# Side-chain swaps in a minibinder against a Paraburkholderia Nudix hydrolase domain-containing protein

Target sequence: MKERATVICRRDDTVLFVRHRIRWPLPGGAVRANESPRQCAHRELEEETSLVAVSSAYLWQFVGFNKRHHVFIVEIADSADPQPRNEIRSCRGFVPRDIETLLVSVPTRSILELASGRRGHAWHWTTQRPRKAGSHDEHLPWQ

Starting binder: QFSKRQVERLLPEVKEALKEEGRREGPNSRIYRGFKRMIELLEKMLEAHNRGEDDIAPWEREFLKLLDYVDSDHLDR

Modelled complex:
């Protein structure tokens, strides 16, 4: 069975998505033989968005058609800006209302549905960020 | 079934994808022609929504087939 890691990376009320052509999946990819799912999550985030994870937490796993999906929530530096890399042509943060209408891959839809069914865990978490030196509230770099 | 809001969001996104493909591969690309047809299908769905009609299923089915072709699972997610 193939192993995959998927990243939920949030800033304020938005969640980061990536796009090659049309669909907007969450960042992620296949786990290599020489790495853990957590290592894969961090590597894929950087390979697709240039973002470096400063910490991560395991949320859950599920199995779909010969693949095991490991889902991580990942923290990045407050000032970090996503930059598309490799086959990714765009990175963008979306608020929950817009996430409902995104055209996503099947695994990403499954993750979003699980998160929506656990409403207090996925769509209603709020990062309460104190104002800091060099506030970036007006700068959502992944737009 | 695609809602009006979803069709309205998709239309500019597919138009931008068409422009990107045209710049990279030219207008004779099979993917480019796929995007052109996808835009036509979205316009038909939007027109149906604007008339209050509920049956967009044939256009939606063709759109989804084209989507799997032009945006294959190369990213595998």

All structures and binding outcomes here were computed, and none was measured in the laboratory.

## I31V

Binder Ile31, in helix 2, only grazed target Arg21. With I31V, the binder was expected to bind about as tightly, so the starting design remained the parent, the best design so far. Valine grazed the same arginine, suggesting that the missing carbon had contributed little.

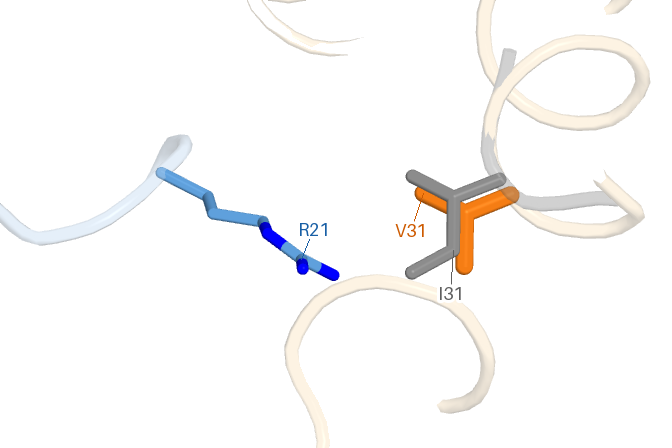
I31V beside target Arg21, with the old side chain gray, the new one orange and target residues blue. Dashes in these pictures mark polar contacts in a single prediction; some don't hold up in repeat predictions, and the text doesn't count them.

## L10V

Binder Leu10, in helix 1, rested against target Leu103. The modelled interaction gained strength with L10V, and this variant became the parent. Valine kept that contact, while binder Arg9 reached target Leu102 and binder Phe63 reached Leu103. The shorter side chain may have let its neighbors settle onto this hydrophobic patch, although binder Leu67 left it and Arg5 lost a salt bridge.

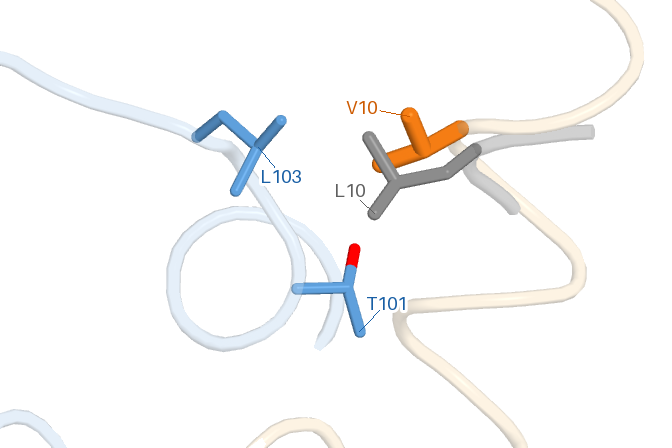
L10V with target Thr101 and Leu103.

## V70A/L75K/D76K

Binder Val70 hydrogen-bonded through its backbone to target Arg21, while Leu75 and Asp76 in the tail brushed the target, Asp76 near its Arg4 and Lys67. This variant was a worse predicted binder than the parent. Ala70 kept the bond, but neither lysine found a steady partner and the binder shifted. Added positive charge may have suited this basic surface poorly.

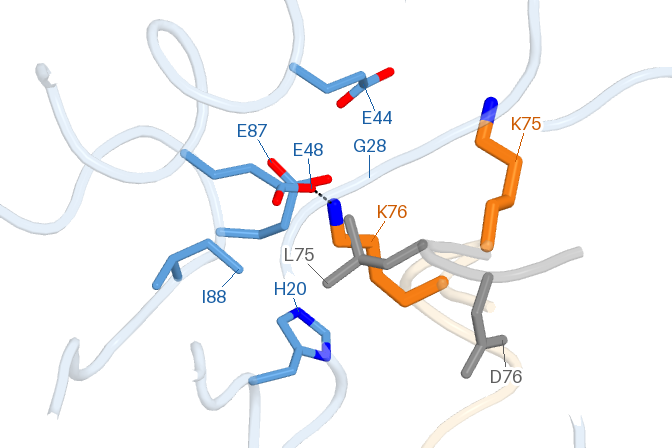
D76K and L75K, with the old binder laid onto the new pose, near target His20, Glu48 and Ile88.

## F35W/F63Y/D71E

Binder Phe35 lay against target Arg21 and Ile22, and Phe63 against Leu103. Binder Asp71 formed hydrogen bonds and a salt bridge with target Arg23. For this variant, the computed association was strongly disfavored relative to the parent. No reliable bound arrangement emerged. All three swaps enlarged side chains, so crowding was plausible, but no contacts were available to check it.

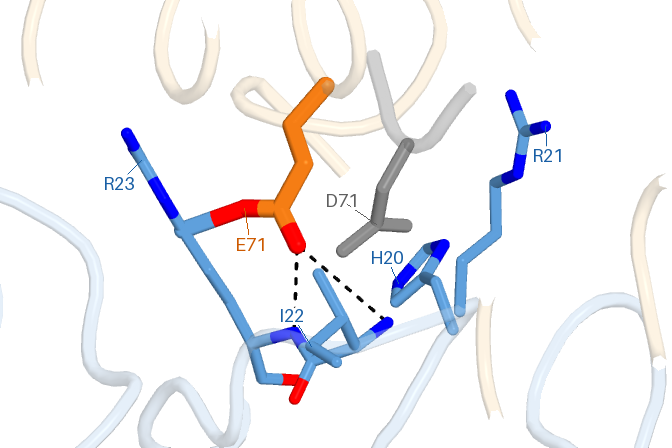
D71E with target His20, Arg21, Ile22 and Arg23.

## Q6K/E13D/R24E

In the binder's first helix, Gln6 touched target Thr101, Glu13 hydrogen-bonded to target Trp24, and Arg24 sat near the like-charged target Arg89. Q6K/E13D/R24E was likely a large improvement and became the parent.

Lys6 extended its packing to target Leu103, Asp13 both bonded to and packed against Trp24, and Glu24 formed a salt bridge with Arg89. Binder Glu21 also paired with target Arg21. Turning repulsion into attraction was an appealing explanation, though the three swaps were never separated.

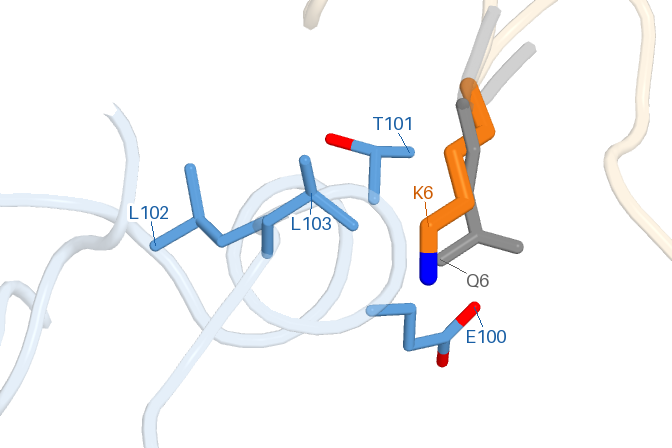
Q6K with target Glu100, Thr101, Leu102 and Leu103.

## K6L/L67D

Binder Lys6 lay across target Thr101 and Leu103, and binder Leu67 touched target Ile22, Arg23 and Leu103. The predicted effect of K6L/L67D on binding was strongly unfavorable. Asp67 made a salt bridge with Arg23, but both positions lost Leu103. Placing a carboxylate beside hydrophobic groups may have cost more than the bridge returned.

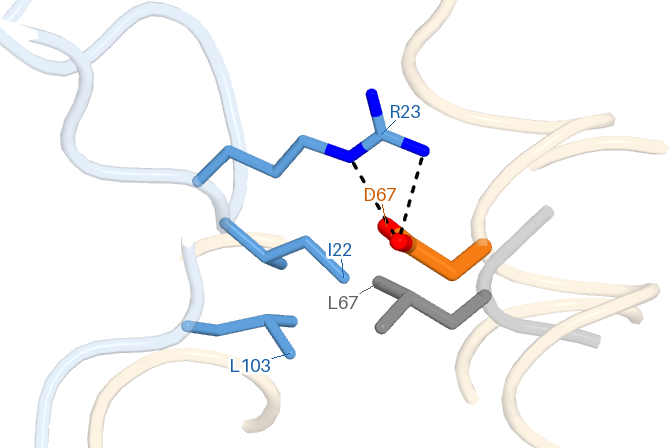
L67D with target Ile22, Arg23 and Leu103.

## F2V/D13L

Binder Phe2 skimmed target Leu103, and Asp13 hydrogen-bonded to target Trp24. With F2V/D13L, the binder was expected to bind much less tightly. Val2 had no lasting contact, and Leu13 moved to target Arg19 and Ile22. A leucine side chain cannot accept a hydrogen bond, which may explain part of the loss.

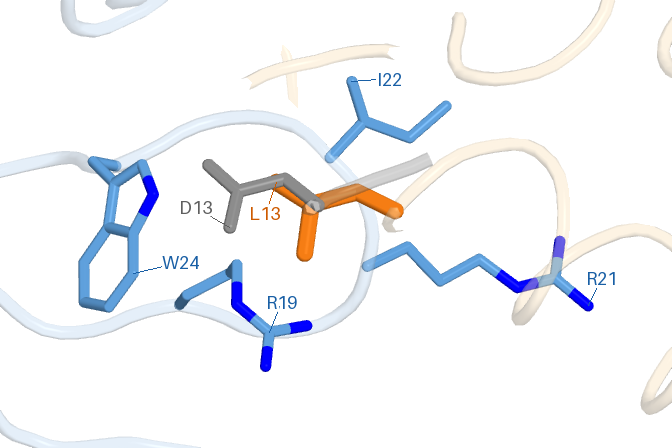
D13L with target Arg19, Arg21, Ile22 and Trp24.

## E8K/D76N

Binder Glu8 had no steady target partner, while Asp76 formed a salt bridge with target Lys67. The modelled interaction kept roughly the parent's strength, and the swaps were not retained. Lys8 also stayed free. Asn76 hydrogen-bonded to Lys67 and kept a backbone bond to target Arg4, so a neutral polar group seemed sufficient.

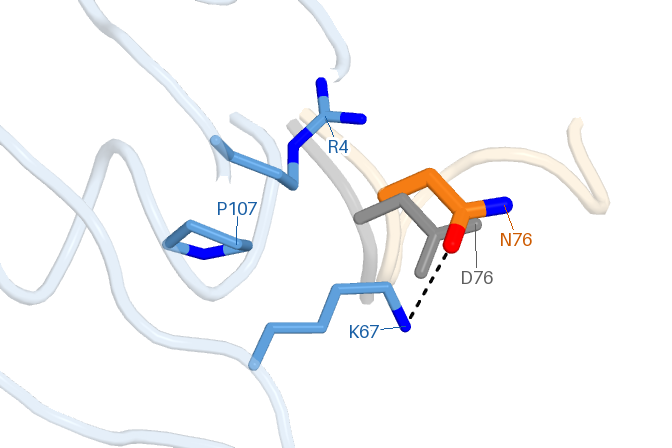
D76N with target Arg4, Lys67 and Pro107.

## F35Y

Binder Phe35 leaned on target Arg21 and Ile22. The F35Y variant was about as good a predicted binder as the parent, which stayed in place. Tyrosine kept Ile22 but lost Arg21, and its hydroxyl apparently brought no benefit.

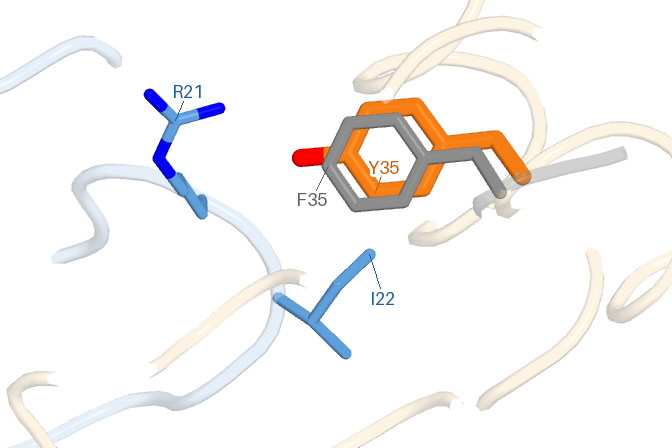
F35Y with target Arg21 and Ile22.

## K6Q/V10L/H74D

Binder Lys6 and Val10 both met target Leu103. Binder His74 rested on target Arg23 and shared a backbone hydrogen bond with Val106. The computed association of this variant was disfavored relative to the parent. Gln6 lost Leu103, Leu10 kept it, and Asp74 lost its hold on the target. Two swaps restored starting residues, so giving back earlier gains could have mattered as much as loosening the tail.

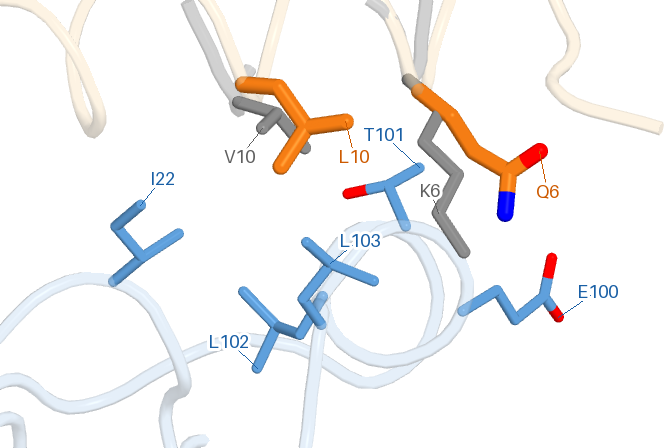
K6Q and V10L with target Ile22, Thr101, Leu102 and Leu103.

## L67A/H74A

Binder Leu67, in helix 3, touched target Ile22, Arg23 and Leu103, while His74 met target Arg23 and Val106. L67A/H74A was likely an improvement and became the parent.

Ala67 hydrogen-bonded through its backbone to Arg23. Ala74 nestled against target His20 and Arg23, its backbone bonding to Ser105. Binder Asp71 added a bond to the backbone of target Arg21. Smaller side chains may have let the main chain approach more closely, though neither swap was tested alone.

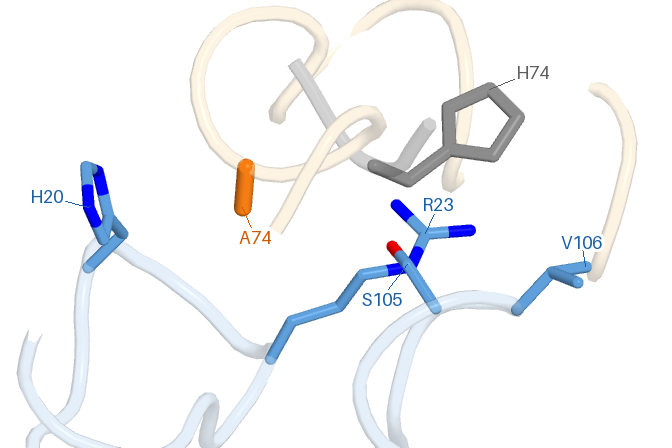
H74A with target His20, Arg23, Ser105 and Val106.

## R5Q/K6H/E21K

Binder Arg5 and Glu21 formed salt bridges with target Asp98 and Arg21, respectively, and Lys6 bonded to the backbone of target Leu102. The predicted effect of these swaps was strongly unfavorable. His6 still bonded to Leu102, but Gln5 merely brushed target Thr101 and Lys21 faced a like charge. Losing both ion pairs probably contributed.

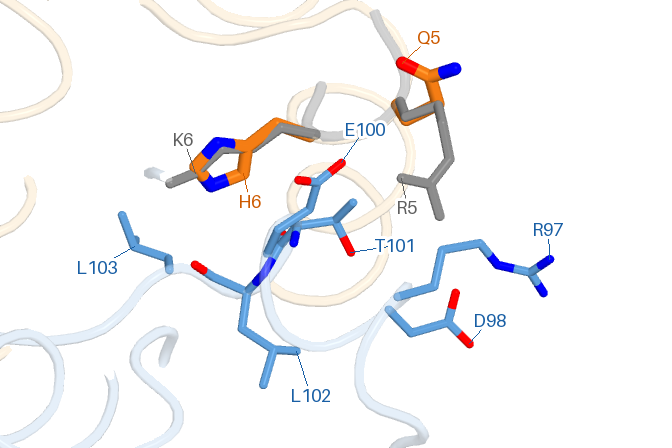
K6H and R5Q with target Arg97, Asp98, Thr101, Leu102 and Leu103.

## F35Y/A67V/L75K

Binder Phe35 touched target Arg21 and Ile22, while the backbones of Ala67 and Leu75 bonded to target Arg23 and Ser105. With these swaps, the binder was expected to bind about as tightly, and the parent was kept. Tyr35 held Ile22, Val67 packed against Ile22 and Arg23, and Lys75 made only glancing contacts. New packing may have offset the lost hydrogen bonds.

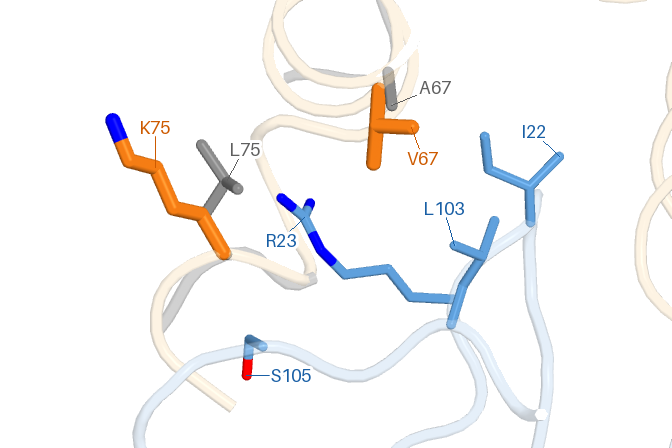
A67V and L75K with target Ile22, Arg23, Leu103 and Ser105.

## K6Y/R9Q

Binder Lys6 engaged target Thr101, Leu102 and Leu103, and Arg9 stretched across target Phe94, Thr101 and Leu102. The modelled interaction lost much strength against the parent. Tyr6 touched target Glu100 and Thr101, and Gln9 only Thr101. The long, flexible stems of lysine and arginine had probably covered the hydrophobic patch better.

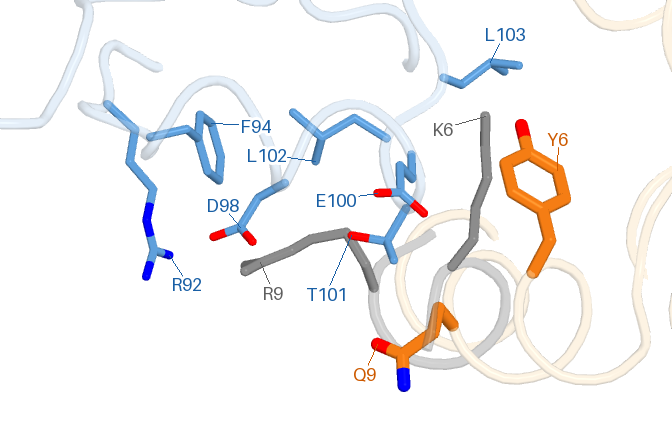
K6Y and R9Q with target Phe94, Glu100, Thr101, Leu102 and Leu103.

## E24M/A67D

Binder Glu24 paired with target Arg89, and Ala67's backbone bonded to target Arg23. This variant was a far worse predicted binder than the parent. It docked differently, with Met24 on target Ile22 and Asp67 contacting Arg23, Ser105 and Val106. Losing the Arg89 bridge may have helped dislodge it, and the new contacts evidently did not compensate.

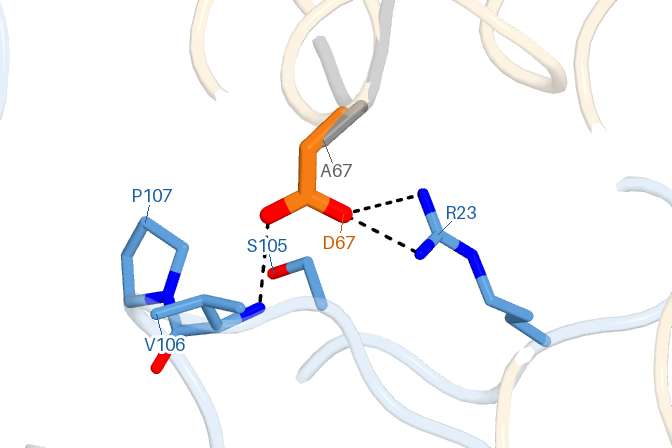
A67D, with the old binder laid onto the new pose, near target Arg23, Ser105, Val106 and Pro107.

## E21P/R77D

Binder Glu21 paired with target Arg21. The binder's terminal Arg77 formed a salt bridge with target Glu48 and hydrogen bonds with His20, Leu26, Gly28 and Thr108. The computed association of this variant was disfavored relative to the parent. Pro21 made no steady contact, and Asp77 touched only target Pro107. Aspartate lacked the reach and charge for arginine's network, and proline may also have strained helix 1.

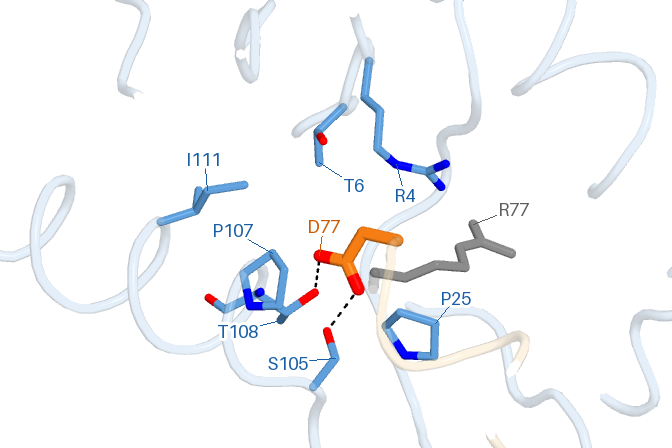
R77D with target Arg4, Pro25, Pro107 and Thr108.

## R5H/D13W/A67Q

Binder Arg5 paired with target Asp98, Asp13 bonded to target Trp24, and Ala67 to target Arg23. R5H/D13W/A67Q was likely a large setback. His5 only grazed target Thr101, Trp13 lay against Trp24 and Arg92, and Gln67 against Arg23 and Leu103. Packing apparently could not replace the polar links, and binder Arg9 also lost target Phe94 and Leu102.

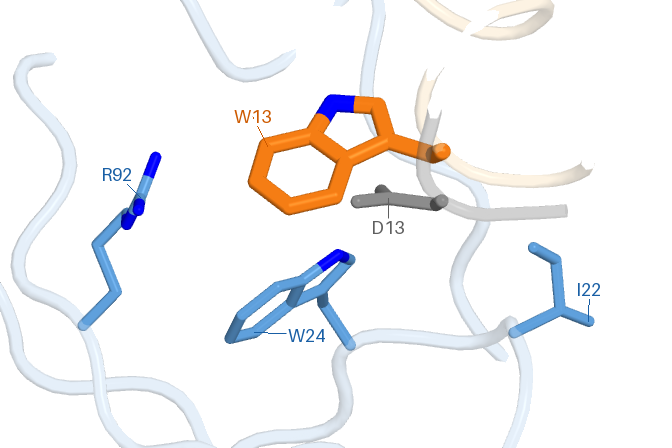
D13W with target Ile22, Trp24 and Arg92.

## D13Y/E21I/L75M

Binder Asp13, Glu21 and Leu75 made polar links to target Trp24, Arg21 and Ser105, respectively. The predicted effect of these swaps was strongly unfavorable. Tyr13 packed against Trp24 and bonded to target Arg92, Ile21 merely rested on Arg21, and Met75 made faint contact. Removing two acids beside an arginine-rich surface was a plausible cause.

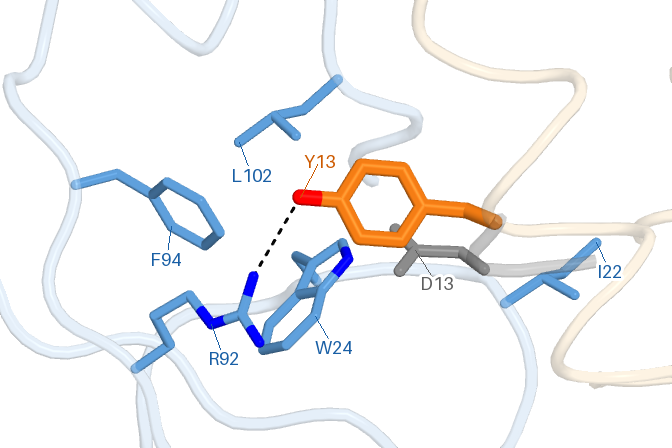
D13Y with target Trp24, Arg92, Phe94 and Leu102.

## R5V/A67Q/D71Y

Binder Arg5 paired with target Asp98, Ala67 bonded to target Arg23, and Asp71 bonded to the target backbone from Arg21 to Arg23. With these swaps, the binder was expected to bind much less tightly. It shifted, leaving Val5 unpartnered, Gln67 skimming target Leu103, and Tyr71 against Arg23 and Leu103. Anchors on two separate parts of the binder had gone, which probably explained the movement.

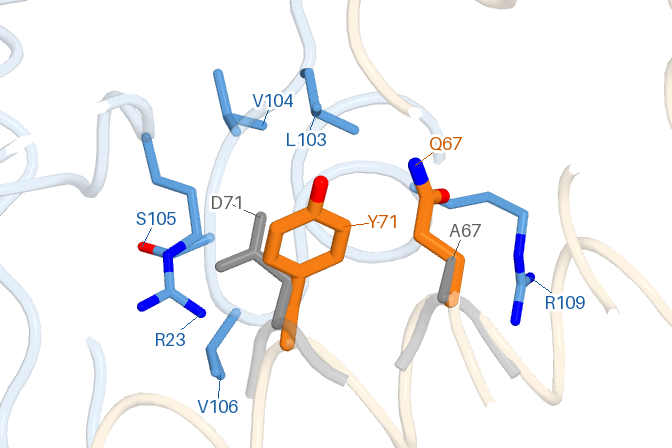
D71Y and A67Q, with the old binder laid onto the new pose, near target Arg23, Leu103 and Ser105.

## The final design

The best design was the L67A/H74A variant, which carried Q6K/L10V/E13D/R24E/L67A/H74A relative to the start. It was predicted to bind far better than the starting binder, with a confidently modelled interface.

Final binder: QFSKRKVERVLPDVKEALKEEGREEGPNSRIYRGFKRMIELLEKMLEAHNRGEDDIAPWEREFLKLADYVDSDALDR

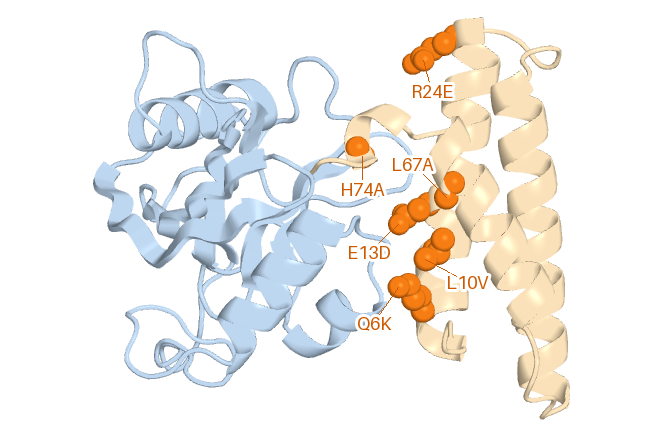
The final complex, with the target pale blue, the binder pale orange and side chains that differ from the start as orange spheres.

## What this target wants

The predictions favor a first helix with two faces of charge along its length. Near its start, binder Arg5 pairs with target Asp98, while Lys6 and Arg9 lay long side chains over the target's Phe94 and Thr101 to Leu103, with valine preferred to leucine at binder position 10. Farther along, the binder needs acids: Asp13 for target Trp24, and Glu20, Glu21 and Glu24 for target Arg19, Arg21 and Arg89.

Elsewhere, the models favor an aromatic ring at binder position 35 against target Ile22, small residues at 67 and 74, Asp71 against the target's Arg21 to Arg23 backbone, and Arg77 reaching target Glu48. Binder positions 8, 31, 75 and 76 appear more forgiving.

The predictions argue against hydrophobic or aromatic residues at binder position 13, aspartate or glutamine at 67, larger residues at 71, and swaps that break the first helix's salt bridges. Most of these preferences came from combined swaps, so each remains an inference about the individual position.